# Antibody substitutions against ribosome-binding factor A

The target is ribosome-binding factor A from Solirubrobacterales, possibly a single domain of it: MRRVDEAVREVLSDALTGGLKDPRIGFVTVTQVQTSPDLRHAKVFVSVLGDETVRSQTIEGLRSAHGYLQRRVSAQLRIKNTPQLDFFHDDTLDRVERLNALMQDPPEPAA

The starting antibody Fv, numbered sequentially along its heavy (H:) and light (L:) chains, is: VH: QVKLVQSGAEVKKPGASVKVSCKASGYTFTSYVIAWVRQAPGQGLEWIGEIFPGTGKTNYAQKFQGRATMTADTSTSTVYMELSSLRSEDTAVYYCARMGYYDPEKQVWGQGTTVTVSS VL: DIQMTQSPSSLSASVGDRVTITCQASQDIDDLLNWYQQKPGKAPKLLIYYADELQSGVPSRFSGSGSGTDYTFTISSLQPEDIATYYCQQGRDLPRTFGGGTKVEIK

Structure prediction before any mutation:
């Protein structure tokens, strides 16, 4: 993981832990940040607790908070050009949970 | 174009209730919080509370907890604010507004509804 | 609740004067500070958000600055159409709270 990716992730994680007040934003964890080589863009992957409706509303709320979050990144990292943030759902944990369930209660064979 | 259109003026007696409507158009109704703000004659602005139509979640200022009730009807894209046990100090213009938390540039205000409480 | 202390409560100035209004929050509000203009019989109009960002369509003579707890709103050259009451408002916490307002008049 690049040092820039981790620095951005830490700032965003701190901001989200402090609580955003927008009711669209559910319980969310930043799982990964991927900053472009020119440092102009950053993909922010998040894990959201809840069903698809909660996930969609949370992503929309985070996107609406884009300007606020970029101001936090710029201030804390003191970088000349703050990367544009894009938010994406990370379903890696959901995939692991589905795999674990299948390994403990295998599906019935088709007849 | 985004619009919030409120119901007409109301005159009420002390002890009664009033229910003001706010009809939204021009945007996805369930995606934004609607707040209610009032202003007594010659006074400043006072936030009453808000509702998120997407879930029905509400937040009220402590002063109005127990007296204000906000509801949303997604089939008509309309928010309602009911204020009970009215007193003369509840005389004010009541505004609904799409206020956002981190996207304040997208704010839209209703035209206001005058509520007069007099004996 | 976050208290917003706005000063002055009223002022009178000449056309062309620089006008300054201040707003102090009882705690850090992370630059989540809006400035509104309100004319009689009208809803408040957002002029400035995030403490220093000018809303679309608002003349450049309006500006904002500050951080933390201390914020300033400035009209660089007062015009007759700027007669109004101005409010600050914090958006950091619920309940959202407003300053007491500043009534601006022309001498």
């Amino acid at each position: 993981m690049r040092r820039v990716d981790e620095a951005v992730r830490e700032v965003l994680s701190d901001a989200l832990t402090g609580g955003l007040k927008d009711p669209r934003i559910g319980f969310v964890t930043v799982t990964q940040v991927q900053t472009s080589p020119d440092l102009r863009h950053a993909k922010v992957f998040v894990s959201v607790l809840g069903d698809e409706t909660v996930r969609s509303q949370t992503i929309e709320g985070l996107r609406s908070a884009h300007g606020y979050l970029q101001r936090r990144v710029s201030a804390q990292l003191r970088i000349k050009n703050t990367p544009q943030l894009d938010f994406f759902h990370d379903d890696t944990l959901d995939r692991v949970e589905r795999l674990n369930a299948l390994m403990q209660d295998p599906p019935e064979p088709a007849a | 174009q985004v619009k919030l259109v409120q119901s007409g003026a109301e005159v009420k007696k002390p002890g009664a209730s009033v229910k003001v409507s706010c009809k939204a158009s021009g945007y996805t109704f369930t995606s934004y919080v609607i707040a209610w703000v009032r202003q007594a004659p010659g006074q400043g602005l006072e936030w009453i509370g808000e509702i998120f139509p997407g879930t029905g979640k509400t937040n009220y200022a402590q002063k109005f907890q127990g007296r204000a009730t906000m509801t949303a009807d997604t089939s008509t894209s309309t928010v309602y604010m009911e204020l009970s046990s009215l007193r003369s100090e509840d005389t004010a213009v009541y505004y609904c507004a799409r206020m956002g938390y981190y996207d304040p540039e997208k704010q839209v205000w209703g035209q206001g509804t005058t509520v007069t409480v007099s004996s | 609740d976050i208290q917003m202390t706005q000063s002055p409560s009223s002022l009178s100035a000449s056309v062309g004067d620089r006008v300054t209004i201040t707003c102090q929050a009882s705690q850090d509000i992370d630059d989540l500070l809006n400035w509104y203009q309100q004319k009689p019989g009208k809803a408040p109009k957002l002029l400035i958000y995030y403490a220093d960002e000018l809303q679309s369509g608002v003349p450049s003579r309006f500006s904002g600055s500050g951080s933390g707890t201390d914020y300033t709103f400035t009209i660089s050259s007062l015009q007759p159409e700027d007669i109004a009451t101005y409010y600050c408002q914090q958006g950091r916490d619920l309940p959202r709270t407003f300053g007491g307002g500043t009534k601006v008049e022309i001498k």

Every structure and outcome here comes from computer prediction, and none has been measured in a laboratory.

## 1. Position L:32

The first design puts tyrosine in place of L:Leu32, which packs against the target's Tyr68 (target residues carry no prefix). Predicted binding is much weaker, and the starting antibody remains the parent. No reliable bound structure emerges, so we can only infer that the larger ring may not fit beside Tyr68.

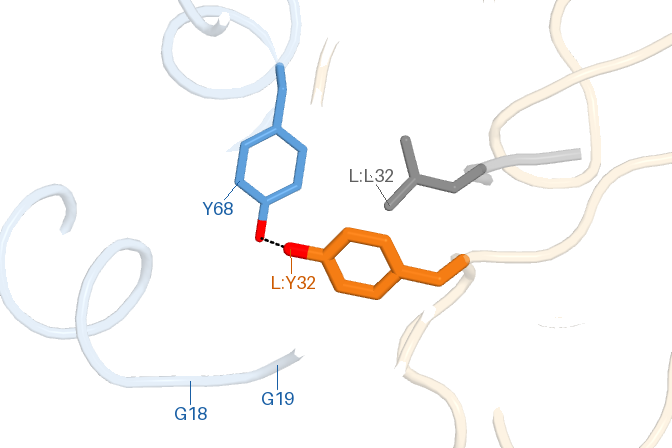
Tyrosine in place of L:Leu32 near Gly18, Gly19 and Tyr68, with the old side chain gray, the new one orange and target residues blue. Only one of the repeated predictions is pictured each time, with dashes for its possible hydrogen bonds; the text follows the consensus of the predictions, so the two can differ.

## 2. Position H:52

Tryptophan goes in place of H:Phe52, whose ring rests on Pro23, Arg24 and Gln57. Predicted binding is about the same, so the parent stays.

Tryptophan keeps Pro23 and Arg24 but leaves Gln57. Elsewhere, L:Asp93 gains a salt bridge to Lys21, H:Asp103 loses its bridge to Arg24, and H:Val33 comes off Pro23. The site seems to accept a bigger ring without rewarding it.

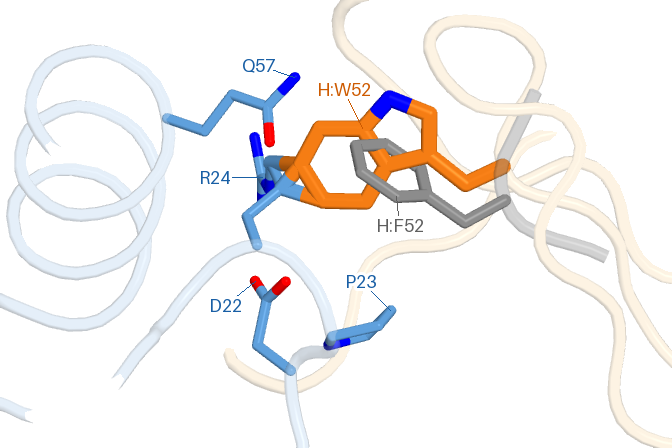
Tryptophan in place of H:Phe52, with Asp22, Pro23, Arg24 and Gln57.

## 3. Positions H:32 and H:103

This design has aspartate in place of H:Tyr32, which grazes Arg24, and glutamine in place of H:Asp103, which forms a salt bridge with Arg24 and packs on Ser64. Predicted binding falls sharply, and both are discarded.

The complex cannot be modelled with confidence. Losing the aromatic ring could unsettle its loop, or glutamine could suit the space by Ser64 poorly, but the effects cannot be separated.

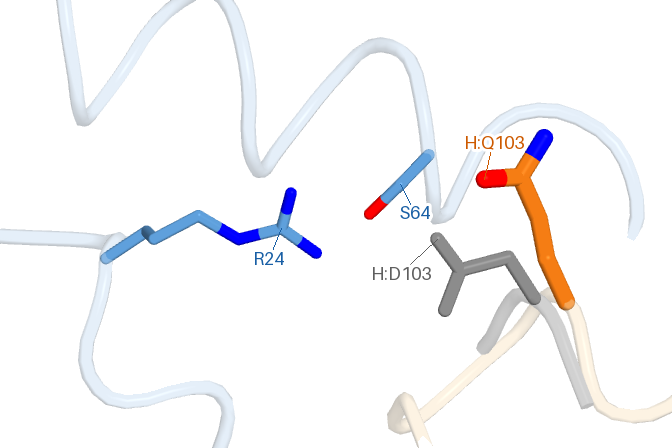
Glutamine in place of H:Asp103, with Arg24 and Ser64.

## 4. Position H:33

Here lysine stands in place of H:Val33, which packs on Pro23. The parent is kept, because predicted binding is far weaker. There is no dependable structure to inspect, but a charged amine is probably a poor partner for the nonpolar proline ring, especially with positive Arg24 next door.

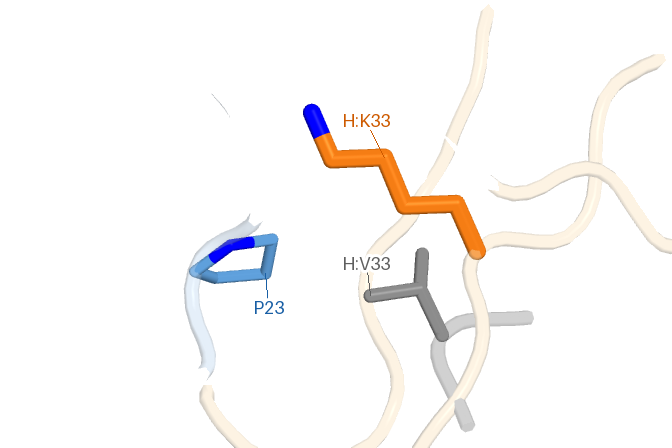
Lysine in place of H:Val33, with Pro23.

## 5. Position L:31

Glutamate is tried in place of L:Asp31, which only brushes Arg71. Predicted binding is essentially unchanged, and the parent stays. The longer acid finds no stable partner on the target, and H:Phe52 loses contact with Gln57. Extra reach apparently adds little at this edge.

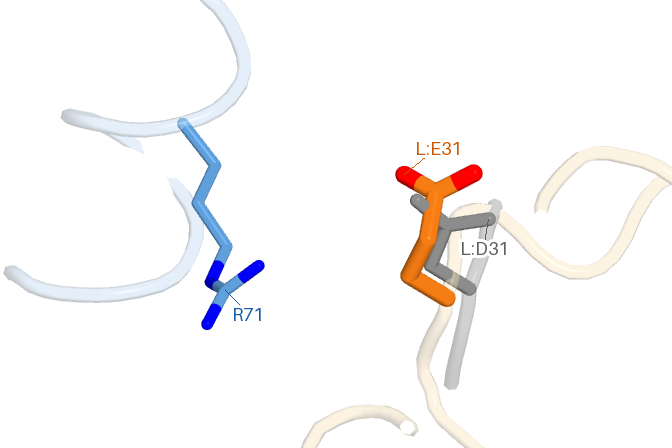
Glutamate in place of L:Asp31, with Arg71.

## 6. Position L:92

The substitution is glutamate in place of L:Arg92, whose positive charge sits close to that of Lys21. Predicted binding holds level, so it is not carried forward.

Reversing the charge might be expected to create a salt bridge, yet glutamate only skims Lys21 and Tyr68. Meanwhile H:Asp103 ends up near the similarly negative Asp22. The original repulsion may cost little, as is common for charges exposed to water.

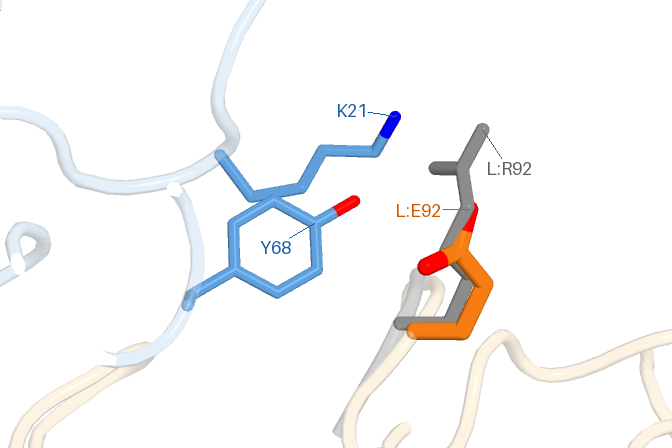
Glutamate in place of L:Arg92, with Lys21 and Tyr68.

## 7. Positions H:103 and L:92

Glutamate appears both in place of H:Asp103, the partner of Arg24 and Ser64, and in place of L:Arg92, near Lys21. Predicted binding is weaker, and neither is kept.

H:Glu103 retains the aspartate's contacts, while L:Glu92 again makes only glancing ones. New polar links even appear, from H:Ser31 to Glu60, L:Asp30 to Arg72 and L:Asp93 to Lys21. Since L:Glu92 alone is neutral, suspicion falls on the longer side chain at H:103, although the contacts do not explain the loss.

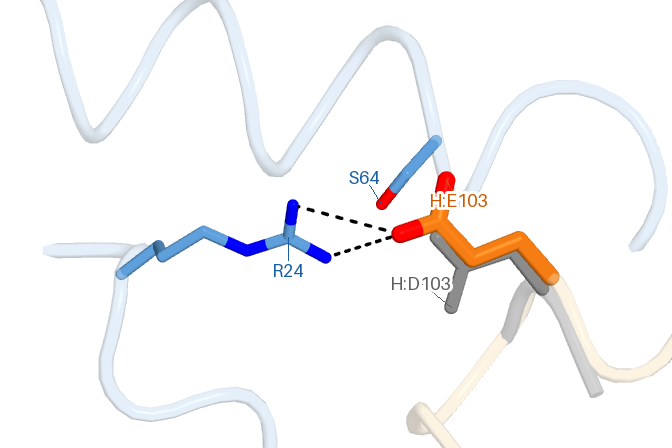
Glutamate in place of H:Asp103, with Arg24 and Ser64.

## 8. Position H:101

This design carries lysine in place of H:Tyr101, which lies along the target's loop at Lys21, Asp22 and Pro23. The result is much weaker predicted binding, leaving the parent as it is. No convincing complex forms in the model. A flexible lysine probably cannot cover the loop as a flat ring does, and it brings positive charge toward Lys21.

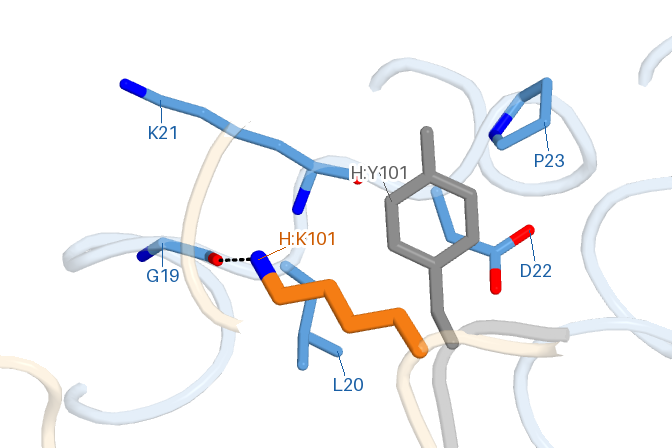
Lysine in place of H:Tyr101, with the stretch from Gly19 to Pro23.

## 9. Positions H:103 and L:31

Tyrosine goes in place of H:Asp103, beside Arg24 and Ser64, and tryptophan in place of L:Asp31, at the fringe of Arg71. Predicted binding weakens, and the pair is dropped.

The tyrosine packs on Arg24 and Ser64, trading the salt bridge for a hydrogen bond. The tryptophan lies against Arg71 and Ala75, L:Tyr50 gains contacts with Gly67 and Arg71, and L:Asp30 pairs with Arg72. More contact evidently need not help. Bulk at H:103 would fit design 7, but the tryptophan could also be responsible.

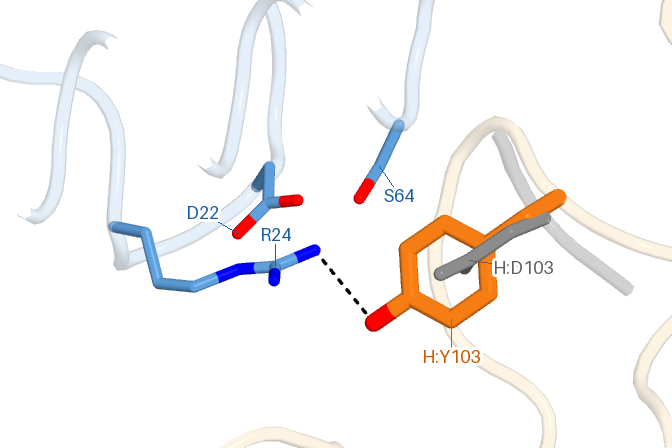
Tyrosine in place of H:Asp103, with Asp22, Arg24 and Ser64.

## 10. Position H:102

Next comes phenylalanine in place of H:Tyr102, which nestles among Leu20, Asp22, Ala65 and Tyr68 and hydrogen-bonds to the backbone of Lys21. Predicted binding barely differs, so the parent stands.

Phenylalanine gives up the hydrogen bond but keeps the packing and adds Ile25. Nearby, H:Glu50 meets Pro23 as H:Tyr101 leaves it. The ring, lodged between the target's loop and helix, appears to matter more than its hydroxyl.

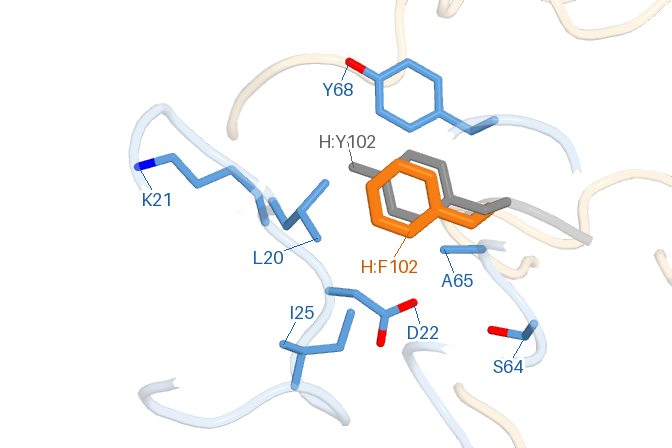
Phenylalanine in place of H:Tyr102, with neighbours including Leu20, Lys21, Ile25, Ala65 and Tyr68.

## 11. Positions L:31 and L:50

This design combines phenylalanine in place of L:Asp31, which grazes Arg71, with proline in place of L:Tyr50, which packs on Tyr68 and Arg71. Predicted binding is comparable, and the parent is retained.

Phenylalanine now packs on Arg71, to which the proline's backbone makes a hydrogen bond. L:Glu53 loses its salt bridge to Arg71, while L:Asp30 pairs with Arg72 and L:Asp93 with Lys21. Gains and losses may cancel, suggesting that this helical surface can be engaged in several ways.

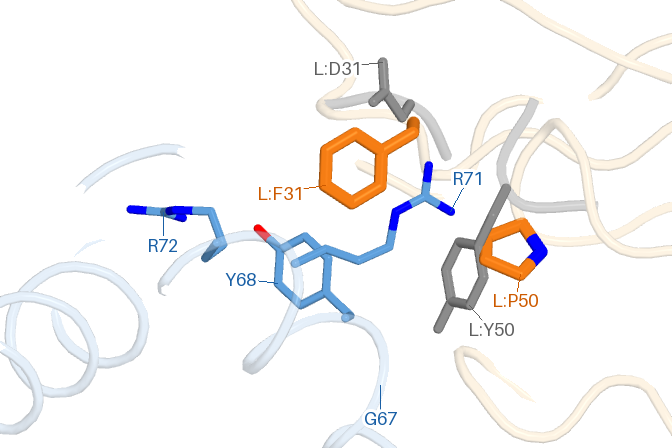
Proline in place of L:Tyr50 and phenylalanine in place of L:Asp31, with Gly67, Tyr68, Arg71 and Arg72.

## 12. Positions H:33 and L:92

Phenylalanine goes in place of H:Val33, on Pro23, and lysine in place of L:Arg92, near Lys21. Predicted binding is stronger, and this design becomes the parent with both substitutions.

The new ring spans Pro23 and Arg24, whereas the lysine hardly touches Lys21. L:Tyr50 gains Gly67, H:Phe52 withdraws from Pro23 and Gln57, and the salt bridge from H:Asp103 to Arg24 disappears. Aromatic faces pack well against proline and arginine, which makes phenylalanine a plausible contributor, but neither substitution is tested alone.

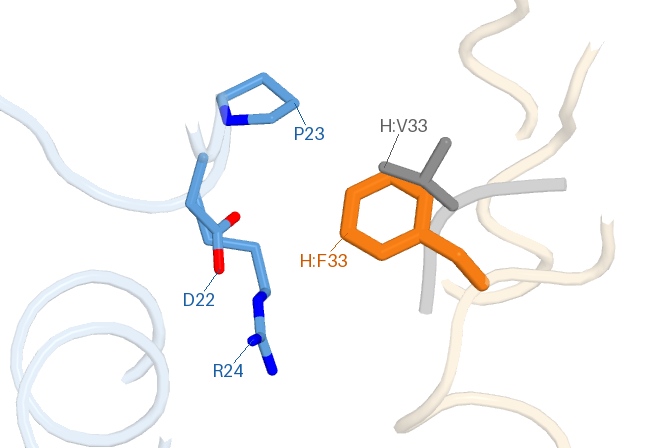
Phenylalanine in place of H:Val33, with Asp22, Pro23 and Arg24.

## 13. Position H:52

Tyrosine is tried in place of H:Phe52, which in this parent packs only on Arg24. Predicted binding strengthens, and the tyrosine joins H:Phe33 and L:Lys92 in a new parent.

The ring still packs on Arg24, no new hydrogen bond appears, and L:Asp30 loses its hold on Tyr68. The contacts therefore leave the gain unexplained. A hydroxyl may simply suit the polar surroundings.

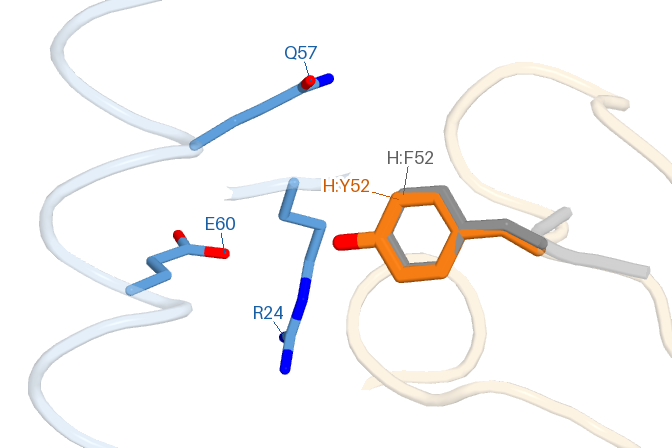
Tyrosine in place of H:Phe52, with Arg24, Gln57 and Glu60.

## 14. Positions H:52 and H:101

This design has isoleucine in place of H:Tyr52, against Arg24, and alanine in place of H:Tyr101, which covers Lys21 through Pro23. Predicted binding is far weaker, and both tyrosines stay.

Isoleucine packs on Pro23 and Arg24, but alanine scarcely reaches Lys21, and H:Phe33 slips off Arg24. H:Asp103 regains its salt bridge while approaching the negative Asp22. Uncovering the loop at H:101 is a likely cost, consistent with design 8, though isoleucine may share the blame.

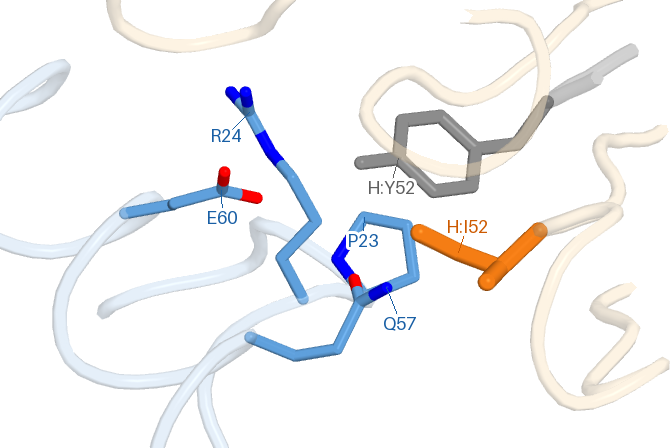
Isoleucine in place of H:Tyr52, with Pro23, Arg24, Gln57 and Glu60.

## 15. Positions H:102 and L:53

Leucine goes in place of H:Tyr102, between the target's loop and helix, and tryptophan in place of L:Glu53, which forms a salt bridge with Arg71. Predicted binding drops steeply, so the parent is unchanged.

The model offers no trustworthy complex. Design 11 loses the same salt bridge without harm, hinting that leucine fails to fill the ring's space. Tryptophan's bulk remains another possible cause.

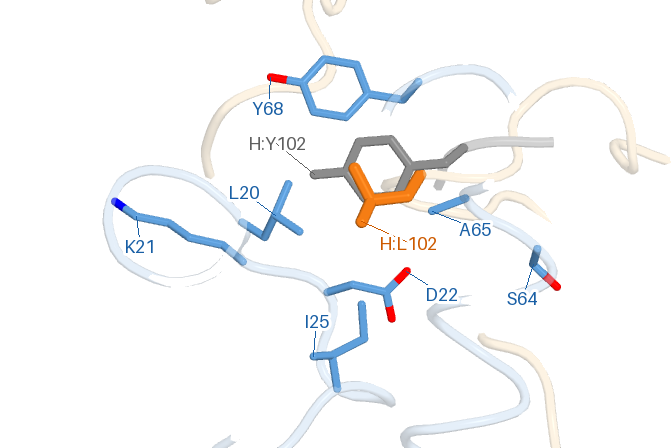
Leucine in place of H:Tyr102, with neighbours including Leu20, Asp22, Ala65 and Tyr68.

## 16. Positions L:50 and L:52

Here tryptophan sits in place of L:Tyr50, which packs on Gly67, Tyr68 and Arg71 and hydrogen-bonds to the Tyr68 backbone. Glutamate also goes in place of L:Asp52, a salt-bridge partner of Arg71. Predicted binding is much the same, and neither is adopted.

Tryptophan covers the same residues, with a backbone hydrogen bond to Arg71 instead, and glutamate preserves the bridge. Similar chemistry seems to do a similar job here.

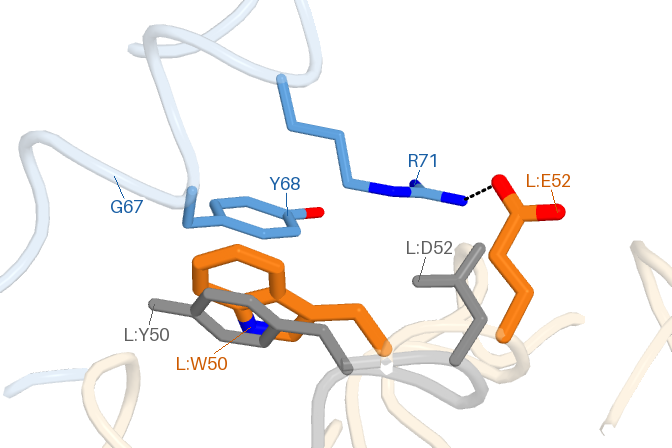
Tryptophan in place of L:Tyr50 and glutamate in place of L:Asp52, with Gly67, Tyr68 and Arg71.

## 17. Position H:33

This design puts leucine in place of H:Phe33, which spans Pro23 and Arg24. Predicted binding is much weaker, so phenylalanine stays.

Leucine reaches only Pro23. H:Tyr52 moves onto that proline, H:Asp103 again pairs with Arg24, and L:Asp30 hydrogen-bonds to Tyr68, but these do not compensate. This single substitution shows that the parent depends on phenylalanine, probably because its broad face also covers Arg24.

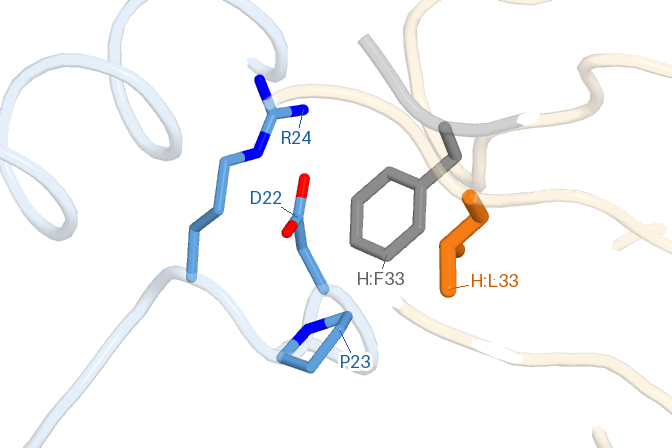
Leucine in place of H:Phe33, with Asp22, Pro23 and Arg24.

## What this target wants from a binder

The best overall is design 13, which carries H:Phe33, H:Tyr52 and L:Lys92. Its interface is confidently modelled, and its predicted binding is much stronger than the starting antibody's.

Its sequence is: VH: QVKLVQSGAEVKKPGASVKVSCKASGYTFTSYFIAWVRQAPGQGLEWIGEIYPGTGKTNYAQKFQGRATMTADTSTSTVYMELSSLRSEDTAVYYCARMGYYDPEKQVWGQGTTVTVSS VL: DIQMTQSPSSLSASVGDRVTITCQASQDIDDLLNWYQQKPGKAPKLLIYYADELQSGVPSRFSGSGSGTDYTFTISSLQPEDIATYYCQQGKDLPRTFGGGTKVEIK

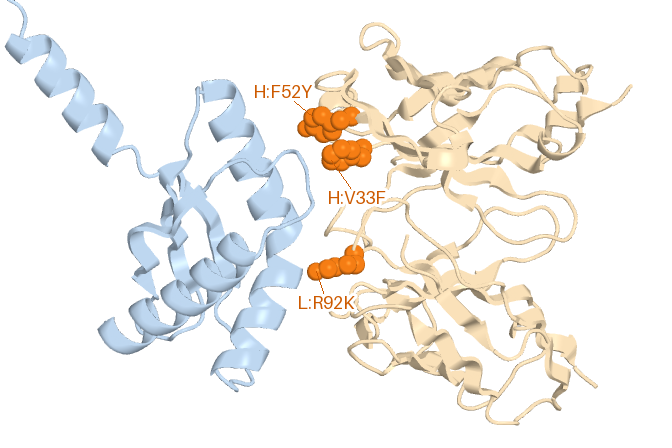
The whole final complex, with the target pale blue, the binder pale orange and side chains that differ from the start as orange spheres.

The predictions favor aromatic rings around the target's loop from Leu20 to Arg24: phenylalanine at H:33 over Pro23 and Arg24, tyrosine at H:52 against Arg24, and tyrosine at H:101 along Lys21 to Pro23. At H:102, between loop and helix, either tyrosine or phenylalanine serves. The backbone of H:Ser31 adds a hydrogen bond to Arg24.

On the helix, they favor keeping L:Leu32 against Tyr68. L:Tyr50 packs alongside, and L:Asp31, L:Asp52 and L:Glu53 form salt bridges with Arg71 in the final model. This region tolerates several alternatives, as does L:92.

The predictions argue against lysine at H:33 or H:101, leucine at H:33 and tyrosine at L:32. Evidence from paired substitutions also cautions against removing the rings at H:101 and H:102, or putting anything larger than aspartate at H:103. Extra salt bridges are no guarantee of stronger predicted binding, which seems to depend more on how well the rings fit the loop.